User: The target is a type II toxin-antitoxin system RelE/ParE family toxin from Actinomycetes.

Target sequence: MAWDVQMTKEVRKWLRQLSPGDLRRAERRLDQLATNGPELSMPHARQLDKNLYELRFTASNVEQRVTYTFEPERRVITLTQFRKQRQRETRHVQRAREVARDWHRQRAHFEQRGGKDPLDDTTRWRPKP

Starting nanobody, numbered sequentially like the target: EVQLVESGGGLVQPGGSLRLSCTTSTSDFSDYDMGWYRQAPGKQRELVASIDTDGDTDYADSMKGRFTISRDNARNTVFLEMNNLTTEDTAVYYCNAFWIIPSKGIHLYWGQGTQVTVSS

Backbone model:
Amino acid sequence: MAWDVQMTKEVRKWLRQLSPGDLRRAERRLDQLATNGPELSMPHARQLDKNLYELRFTASNVEQRVTYTFEPERRVITLTQFRKQRQRETRHVQRAREVARDWHRQRAHFEQRGGKDPLDDTTRWRPKP
Amino acid sequence: EVQLVESGGGLVQPGGSLRLSCTTSTSDFSDYDMGWYRQAPGKQRELVASIDTDGDTDYADSMKGRFTISRDNARNTVFLEMNNLTTEDTAVYYCNAFWIIPSKGIHLYWGQGTQVTVSS
């Protein structure tokens, strides 16, 4: 059963800059995420915190990370992208935590009170299952 | 297959202006994020400006205030207005088109580029 993978504008902007070969590598990882959801694990994914994960792959000869979080209804939200750097990983992970918290807060607010739905600013990776 | 044709490049003096155009062959143009990138000799290709399907724009910091991206979905065309040009803006400028097609994966197309030369 497929997962509904959605991409923030940050992740979409990063994908637009990739070479054709690197884009194919990213496609394969996103497809693995859509297929496996929370079951995707090392070497392709790692849990960073409660309901916060990183998708792992190499693009442009550099190790890349795309962070993501789960929602109800088999939805996966990709949040941030960064290049892996040994001494700066803590800063990138902390930013991903903050973005994930803000995402879930905005979603809860929308569900309770209406207004702007953060999902209106994402792009669906595959047709909704 | 989407074909992208850039035009409007050329030689211009510092302080001058140019308007680049990129026309696409697709009937699905409104479904594409469009962008302008540039590459100077010996340097990596870099983002200049992009405009997504919602009309939201993004600019590299060094281009803010001088360059404007816009799109005309009825004419399948994206534009780059370039003002107050300097010699550092000399490069080949490339258009690209990016669409995430849910059933077929990612579609990313690049044009062949148009040369912009800024010199006295």
């Amino acid at each position: 059963m497929a997962w509904d993978v959605q991409m923030t504008k940050e992740v979409r902007k990063w994908l637009r800059q990739l070479s054709p070969g690197d884009l194919r590598r990213a496609e394969r990882r996103l497809d693995q995420l859509a297929t496996n959801g929370p079951e995707l694990s090392m070497p392709h994914a790692r849990q960073l915190d409660k309901n916060l994960y990183e998708l792992r792959f190499t693009a442009s000869n550099v190790e890349q990370r795309v962070t993501y979080t789960f929602e109800p209804e088999r939805r996966v939200i990709t949040l941030t992208q960064f290049r892996k750097q040994r001494q700066r990983e803590t800063r990138h992970v902390q930013r991903a935590r903050e973005v994930a918290r803000d995402w879930h807060r905005q979603r809860a607010h929308f569900e309770q009170r209406g207004g702007k739905d953060p999902l209106d600013d994402t792009t669906r990776w595959r047709p909704k299952p | 297959e989407v074909q992208l044709v850039e035009s409007g490049g050329g030689l211009v003096q510092p302080g001058g202006s140019l308007r680049l155009s990129c026309t696409t062959s697709t009937s699905d143009f409104s479904d594409y994020d469009m962008g302008w990138y540039r590459q100077a000799p010996g340097k990596q290709r870099e983002l200049v400006a992009s405009i997504d399907t919602d009309g939201d724009t993004d600019y590299a910091d060094s281009m803010k205030g001088r360059f404007t991206i816009s799109r005309d979905n009825a004419r399948n065309t994206v534009f780059l207005e370039m003002n107050n040009l300097t010699t550092e803006d000399t490069a080949v400028y490339y258009c690209n088109a990016f669409w995430i097609i849910p059933s077929k994966g990612i579609h990313l197309y690049w044009g062949q580029g148009t040369q912009v030369t800024v010199s006295s």

Reply: All structures and changes in binding described here are computed predictions, not measurements.

User: What does S103→E do in the binder's CDR3?

Reply: It is predicted to strengthen binding greatly. Serine only grazes the target's R126 and P127, whereas glutamate rests against R126 and forms a backbone-to-backbone hydrogen bond with it. The binder's P102 also gains contact with the target's R124. A long acidic side chain plausibly suits this basic tail. This candidate becomes the parent.

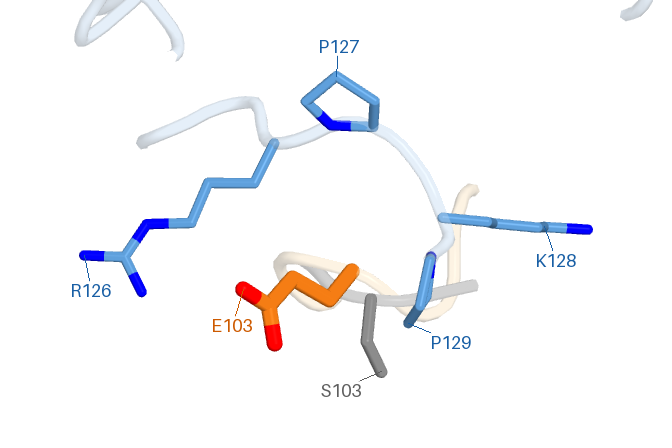
S103→E beside the target's R126 to P129, with the old side chain gray, the new one orange and target residues blue. Throughout, dashed lines are the polar contacts of just the one model drawn; some don't hold up in repeat predictions, and the text doesn't count them.

User: And I106→L, further along CDR3?

Reply: Predicted affinity is far lower. Isoleucine lies against the target's L23, E27 and W125, but with leucine the complex cannot be modelled reliably. Moving the branch point may spoil the fit, though there are no dependable contacts to confirm that.

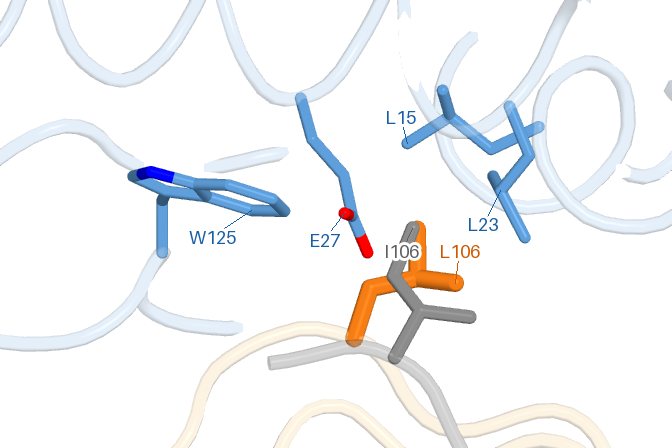
I106→L with the target's L15, L23, E27 and W125.

User: What about D33→G in CDR1?

Reply: This candidate is far inferior by the score. Aspartate forms salt bridges with both R12 and R16 on a target helix. Glycine can form neither, which probably explains why no trustworthy binding arrangement emerges.

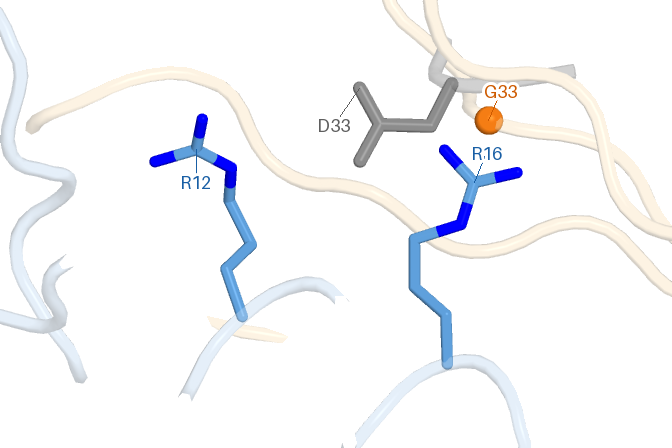
D33→G with the target's R12 and R16.

User: How does T53→S in CDR2 fare?

Reply: It is predicted to weaken binding sharply. Both residues merely brush the target's R12. Elsewhere, the binder's P102 loses the target's R124, while binder residues Y37, N96 and I106 gain contacts. These shifts do not clearly explain the drop.

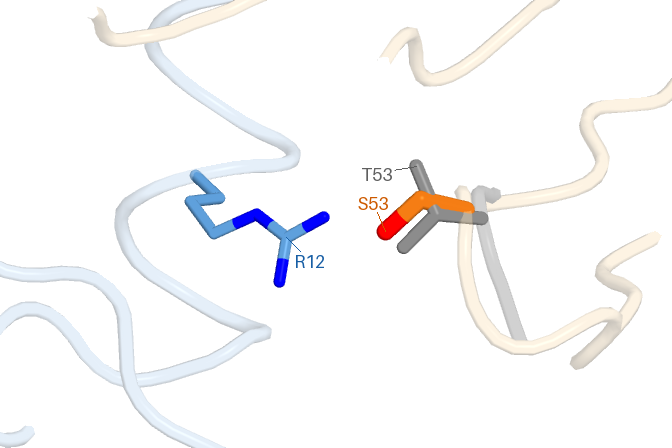
T53→S with the target's R12.

User: Back in CDR3, what happens with E103→D?

Reply: Predicted affinity falls a long way. Aspartate keeps the charge but only skims the target's tail, losing the packing and backbone hydrogen bond with R126. Despite gains elsewhere, the binder's D52 also loses a salt bridge with the target's R12. Charge alone seems insufficient at 103.

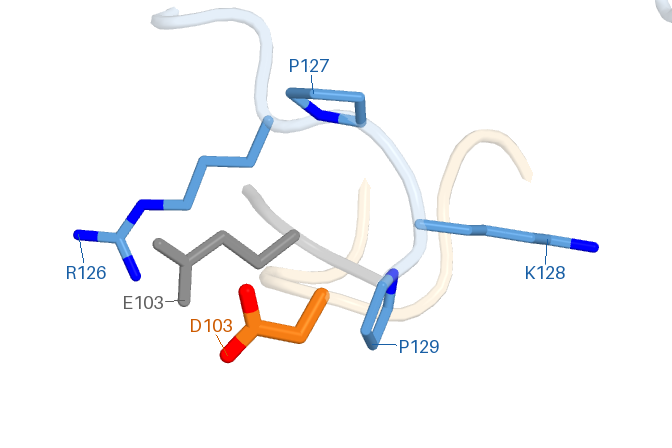
E103→D with the target's R126 to P129.

User: And E103→T?

Reply: By the score, it is much inferior to the parent. Short, neutral threonine also gives up the hold on the target's R126, and the bridge from the binder's D52 to R12 again disappears. New contact between the binder's L108 and the target's L23 apparently cannot compensate.

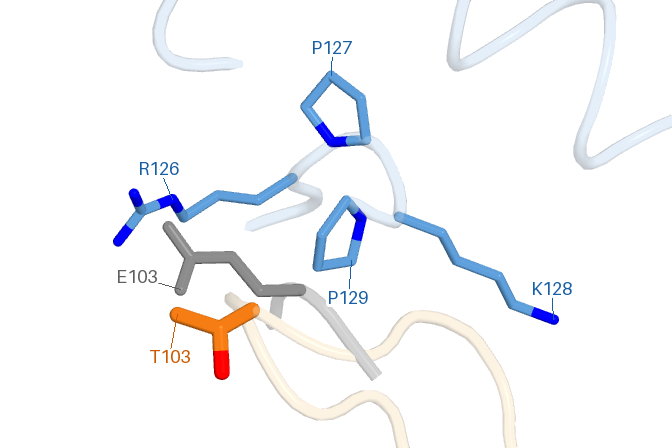
E103→T with the target's R126 to P129.

User: What about E103→M?

Reply: Methionine is predicted to weaken binding greatly. Where glutamate holds the target's R126, this long, uncharged side chain yields no reliable complex. Taken together, the variants suggest that this position needs both length and negative charge. E103 stays.

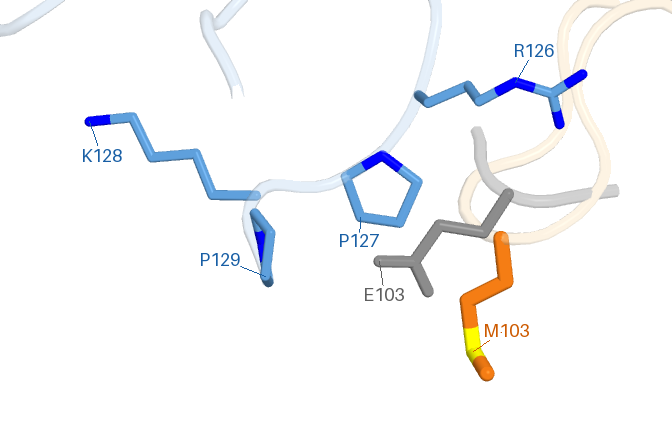
E103→M with the target's R126 to P129.

User: What does S50→G do in CDR2?

Reply: Predicted affinity is higher. Serine's hydrogen bond to the target's R16 goes, and glycine hardly reaches that residue. However, the binder's D58 trades its salt bridge with the target's K13 for one with R16, and adds a hydrogen bond to Q17. Removing the side chain may make room for this pairing. The parent now carries G50 and E103.

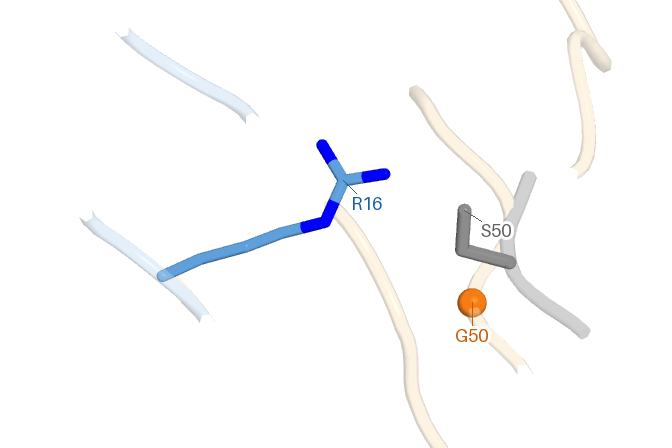
S50→G with the target's R16.

User: How about I100→T in CDR3?

Reply: It is far inferior by the score. Isoleucine nestles against the target's M7, T123 and W125, while threonine makes only glancing contact with T123 and R124. The binder's E103 also lets go of R126, and its I106 of E27. A smaller, polar residue probably anchors the loop poorly on this largely hydrophobic patch.

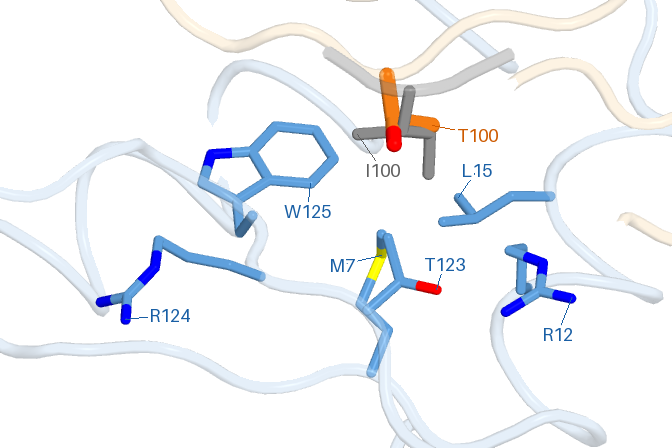
I100→T with the target's M7, R12, L15, T123, R124 and W125.

User: And I106→V?

Reply: Valine is predicted to weaken binding considerably. It touches the same target residues as isoleucine, L23, E27 and W125, though the binder's P102 loses the target's R124. The contacts explain little, but with one carbon fewer, valine may fill the site less snugly.

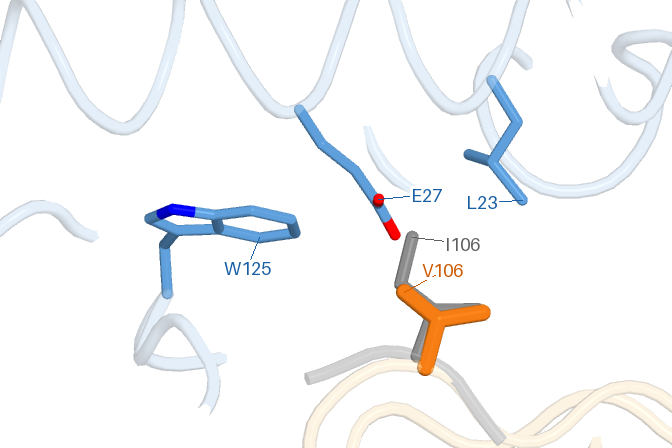
I106→V with the target's L23, E27 and W125.

User: What comes of K104→G in the same loop?

Reply: This edit is predicted to strengthen binding. Lysine grazes the target's K128, and glycine lies loosely along R126 to P129. The binder's T53 gains a hydrogen bond to the target's R12, and its I100 packs there too. Meanwhile, the binder's P102 loses R124 and R126, and its E103 loses the backbone bond to R126. Removing a positive charge beside the basic tail may help, as may a more flexible loop. G104 joins the parent.

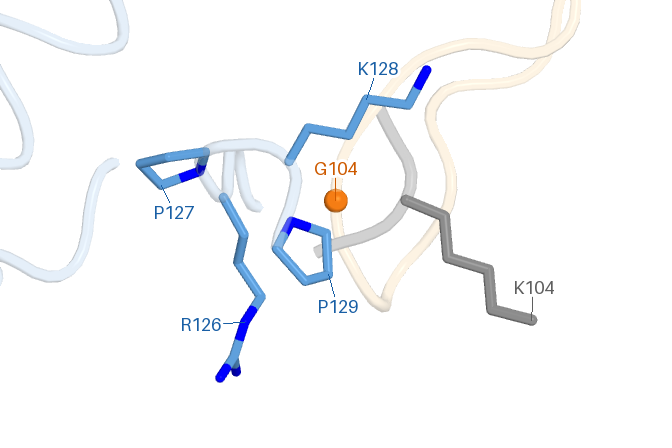
K104→G with the target's R126 to P129.

User: What about D33→E in CDR1?

Reply: Predicted affinity is much lower. Aspartate bridges the target's R12 and R16, but glutamate engages only R12. Neighbouring contacts reshuffle, with the binder's Y37 and T53 losing their hydrogen bonds. As glycine also fares poorly here, the site seems to need an acid of aspartate's length.

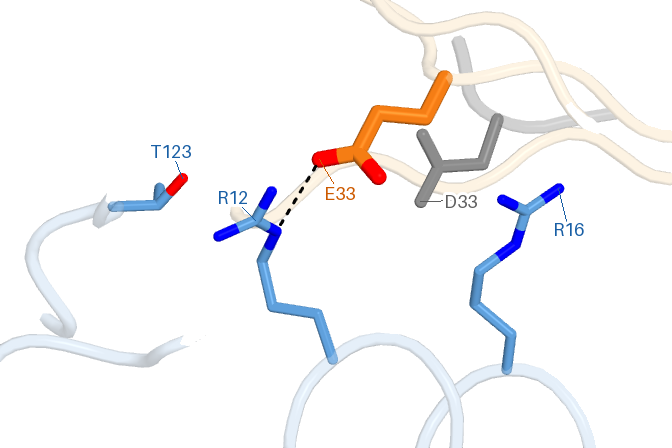
D33→E with the target's R12, R16 and T123.

User: How does F98→I in CDR3 compare?

Reply: The score puts it far below the parent. Phenylalanine lies against the target's L15 and R16, whereas isoleucine leaves the model without a dependable complex. A broad, flat ring may cover that surface in a way a smaller, branched side chain cannot.

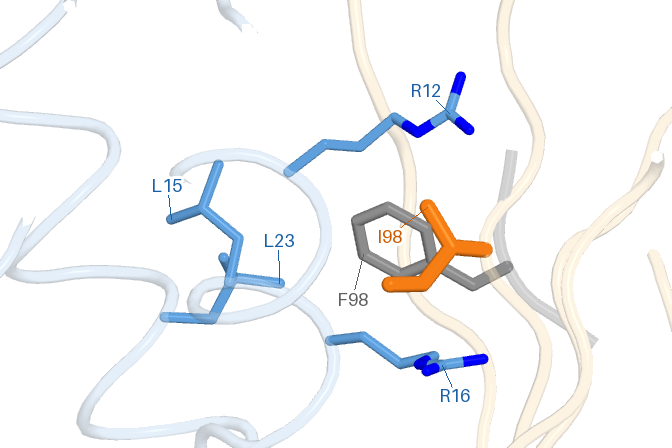
F98→I with the target's R12, L15, R16 and L23.

User: And T53→A in CDR2?

Reply: It is predicted to weaken binding. In this parent, threonine hydrogen-bonds to the target's R12, and alanine has no hydroxyl to do so. Yet serine keeps the hydroxyl and scores poorly in an earlier parent, so threonine's branched shape probably matters too.

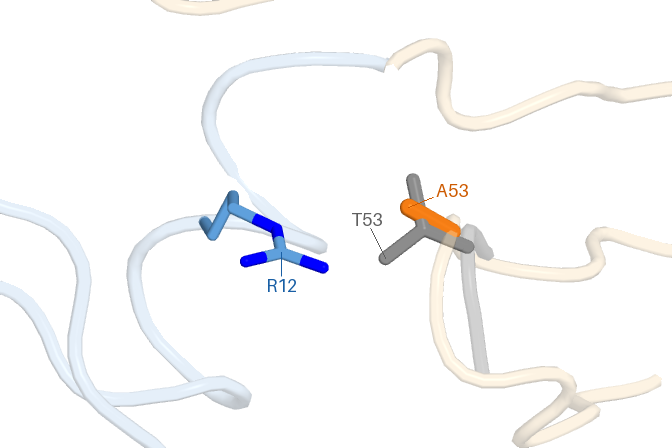
T53→A with the target's R12.

User: What does G105→Q do in CDR3?

Reply: Predicted affinity is lower. Glycine sits lightly by the target's R126 and K128, and glutamine only brushes K128. The binder's T53 and I100 both lose contact with the target's R12, suggesting that a side chain here shifts how the loop sits.

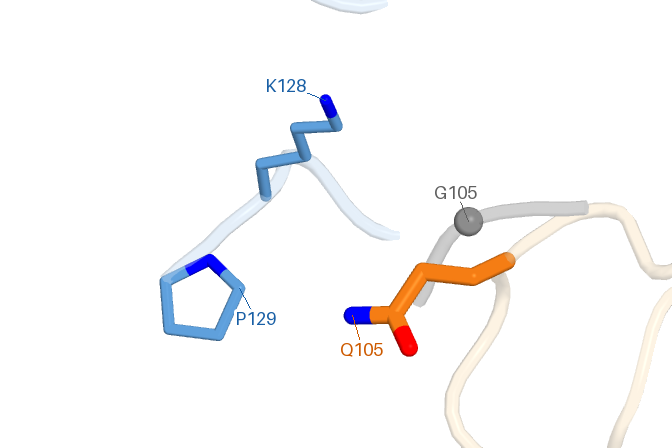
G105→Q with the target's K128 and P129.

User: And I106→E next door?

Reply: This candidate is greatly inferior by the score. Glutamate forms a salt bridge with the target's K128 but abandons L23, E27 and W125. An acid probably suits neither that hydrophobic surface nor E27's charge. Given leucine and valine too, the site appears to favor isoleucine's particular shape.

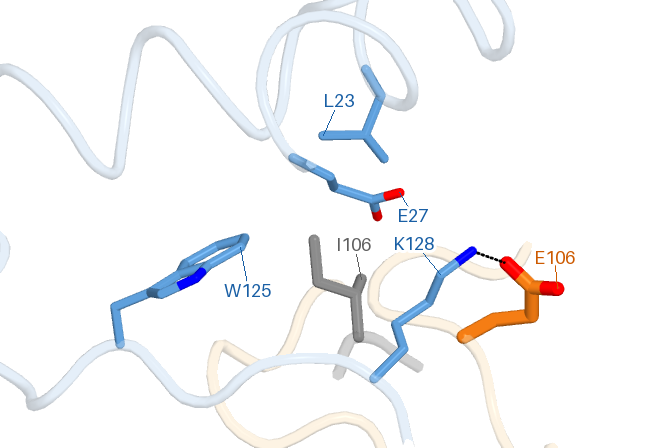
I106→E with the target's L23, E27, W125 and K128.

User: Which design is best overall?

Reply: The one carrying S50→G + S103→E + K104→G. Its predicted affinity is far higher than the starting nanobody's, and its interface is modelled with confidence.

Final sequence: EVQLVESGGGLVQPGGSLRLSCTTSTSDFSDYDMGWYRQAPGKQRELVAGIDTDGDTDYADSMKGRFTISRDNARNTVFLEMNNLTTEDTAVYYCNAFWIIPEGGIHLYWGQGTQVTVSS

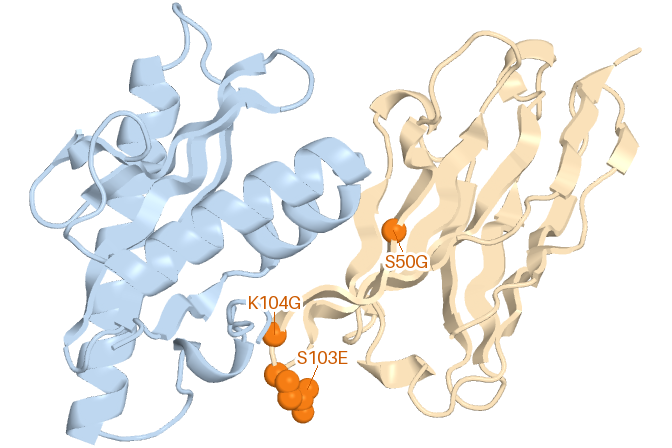
The final complex, with the target pale blue, the binder pale orange and side chains that differ from the start as orange spheres.

User: What does this target want from a binder?

Reply: The predictions favor acidic side chains facing its basic helix. The binder's D33 bridges the target's R12 and R16, and its D58 pairs with R16 when position 50 is glycine. Threonine at 53 adds a hydrogen bond to R12. The binder's D52, D54 and D56 pair with K9, though no edit tests them.

In CDR3, they favor closely fitted hydrophobic residues: F98 on the target's L15 and R16, I100 on M7 and W125, and I106 on L23 and W125. Beside the basic tail, they prefer glycine at 104 and 105 and glutamate at 103, although its backbone bond to R126 does not persist in the final model.

They argue against polar residues at 100 and 106, lysine at 104, and trading the anchors' fit for similar chemistry: even D33→E, T53→S, I106→L and I106→V carry large predicted losses.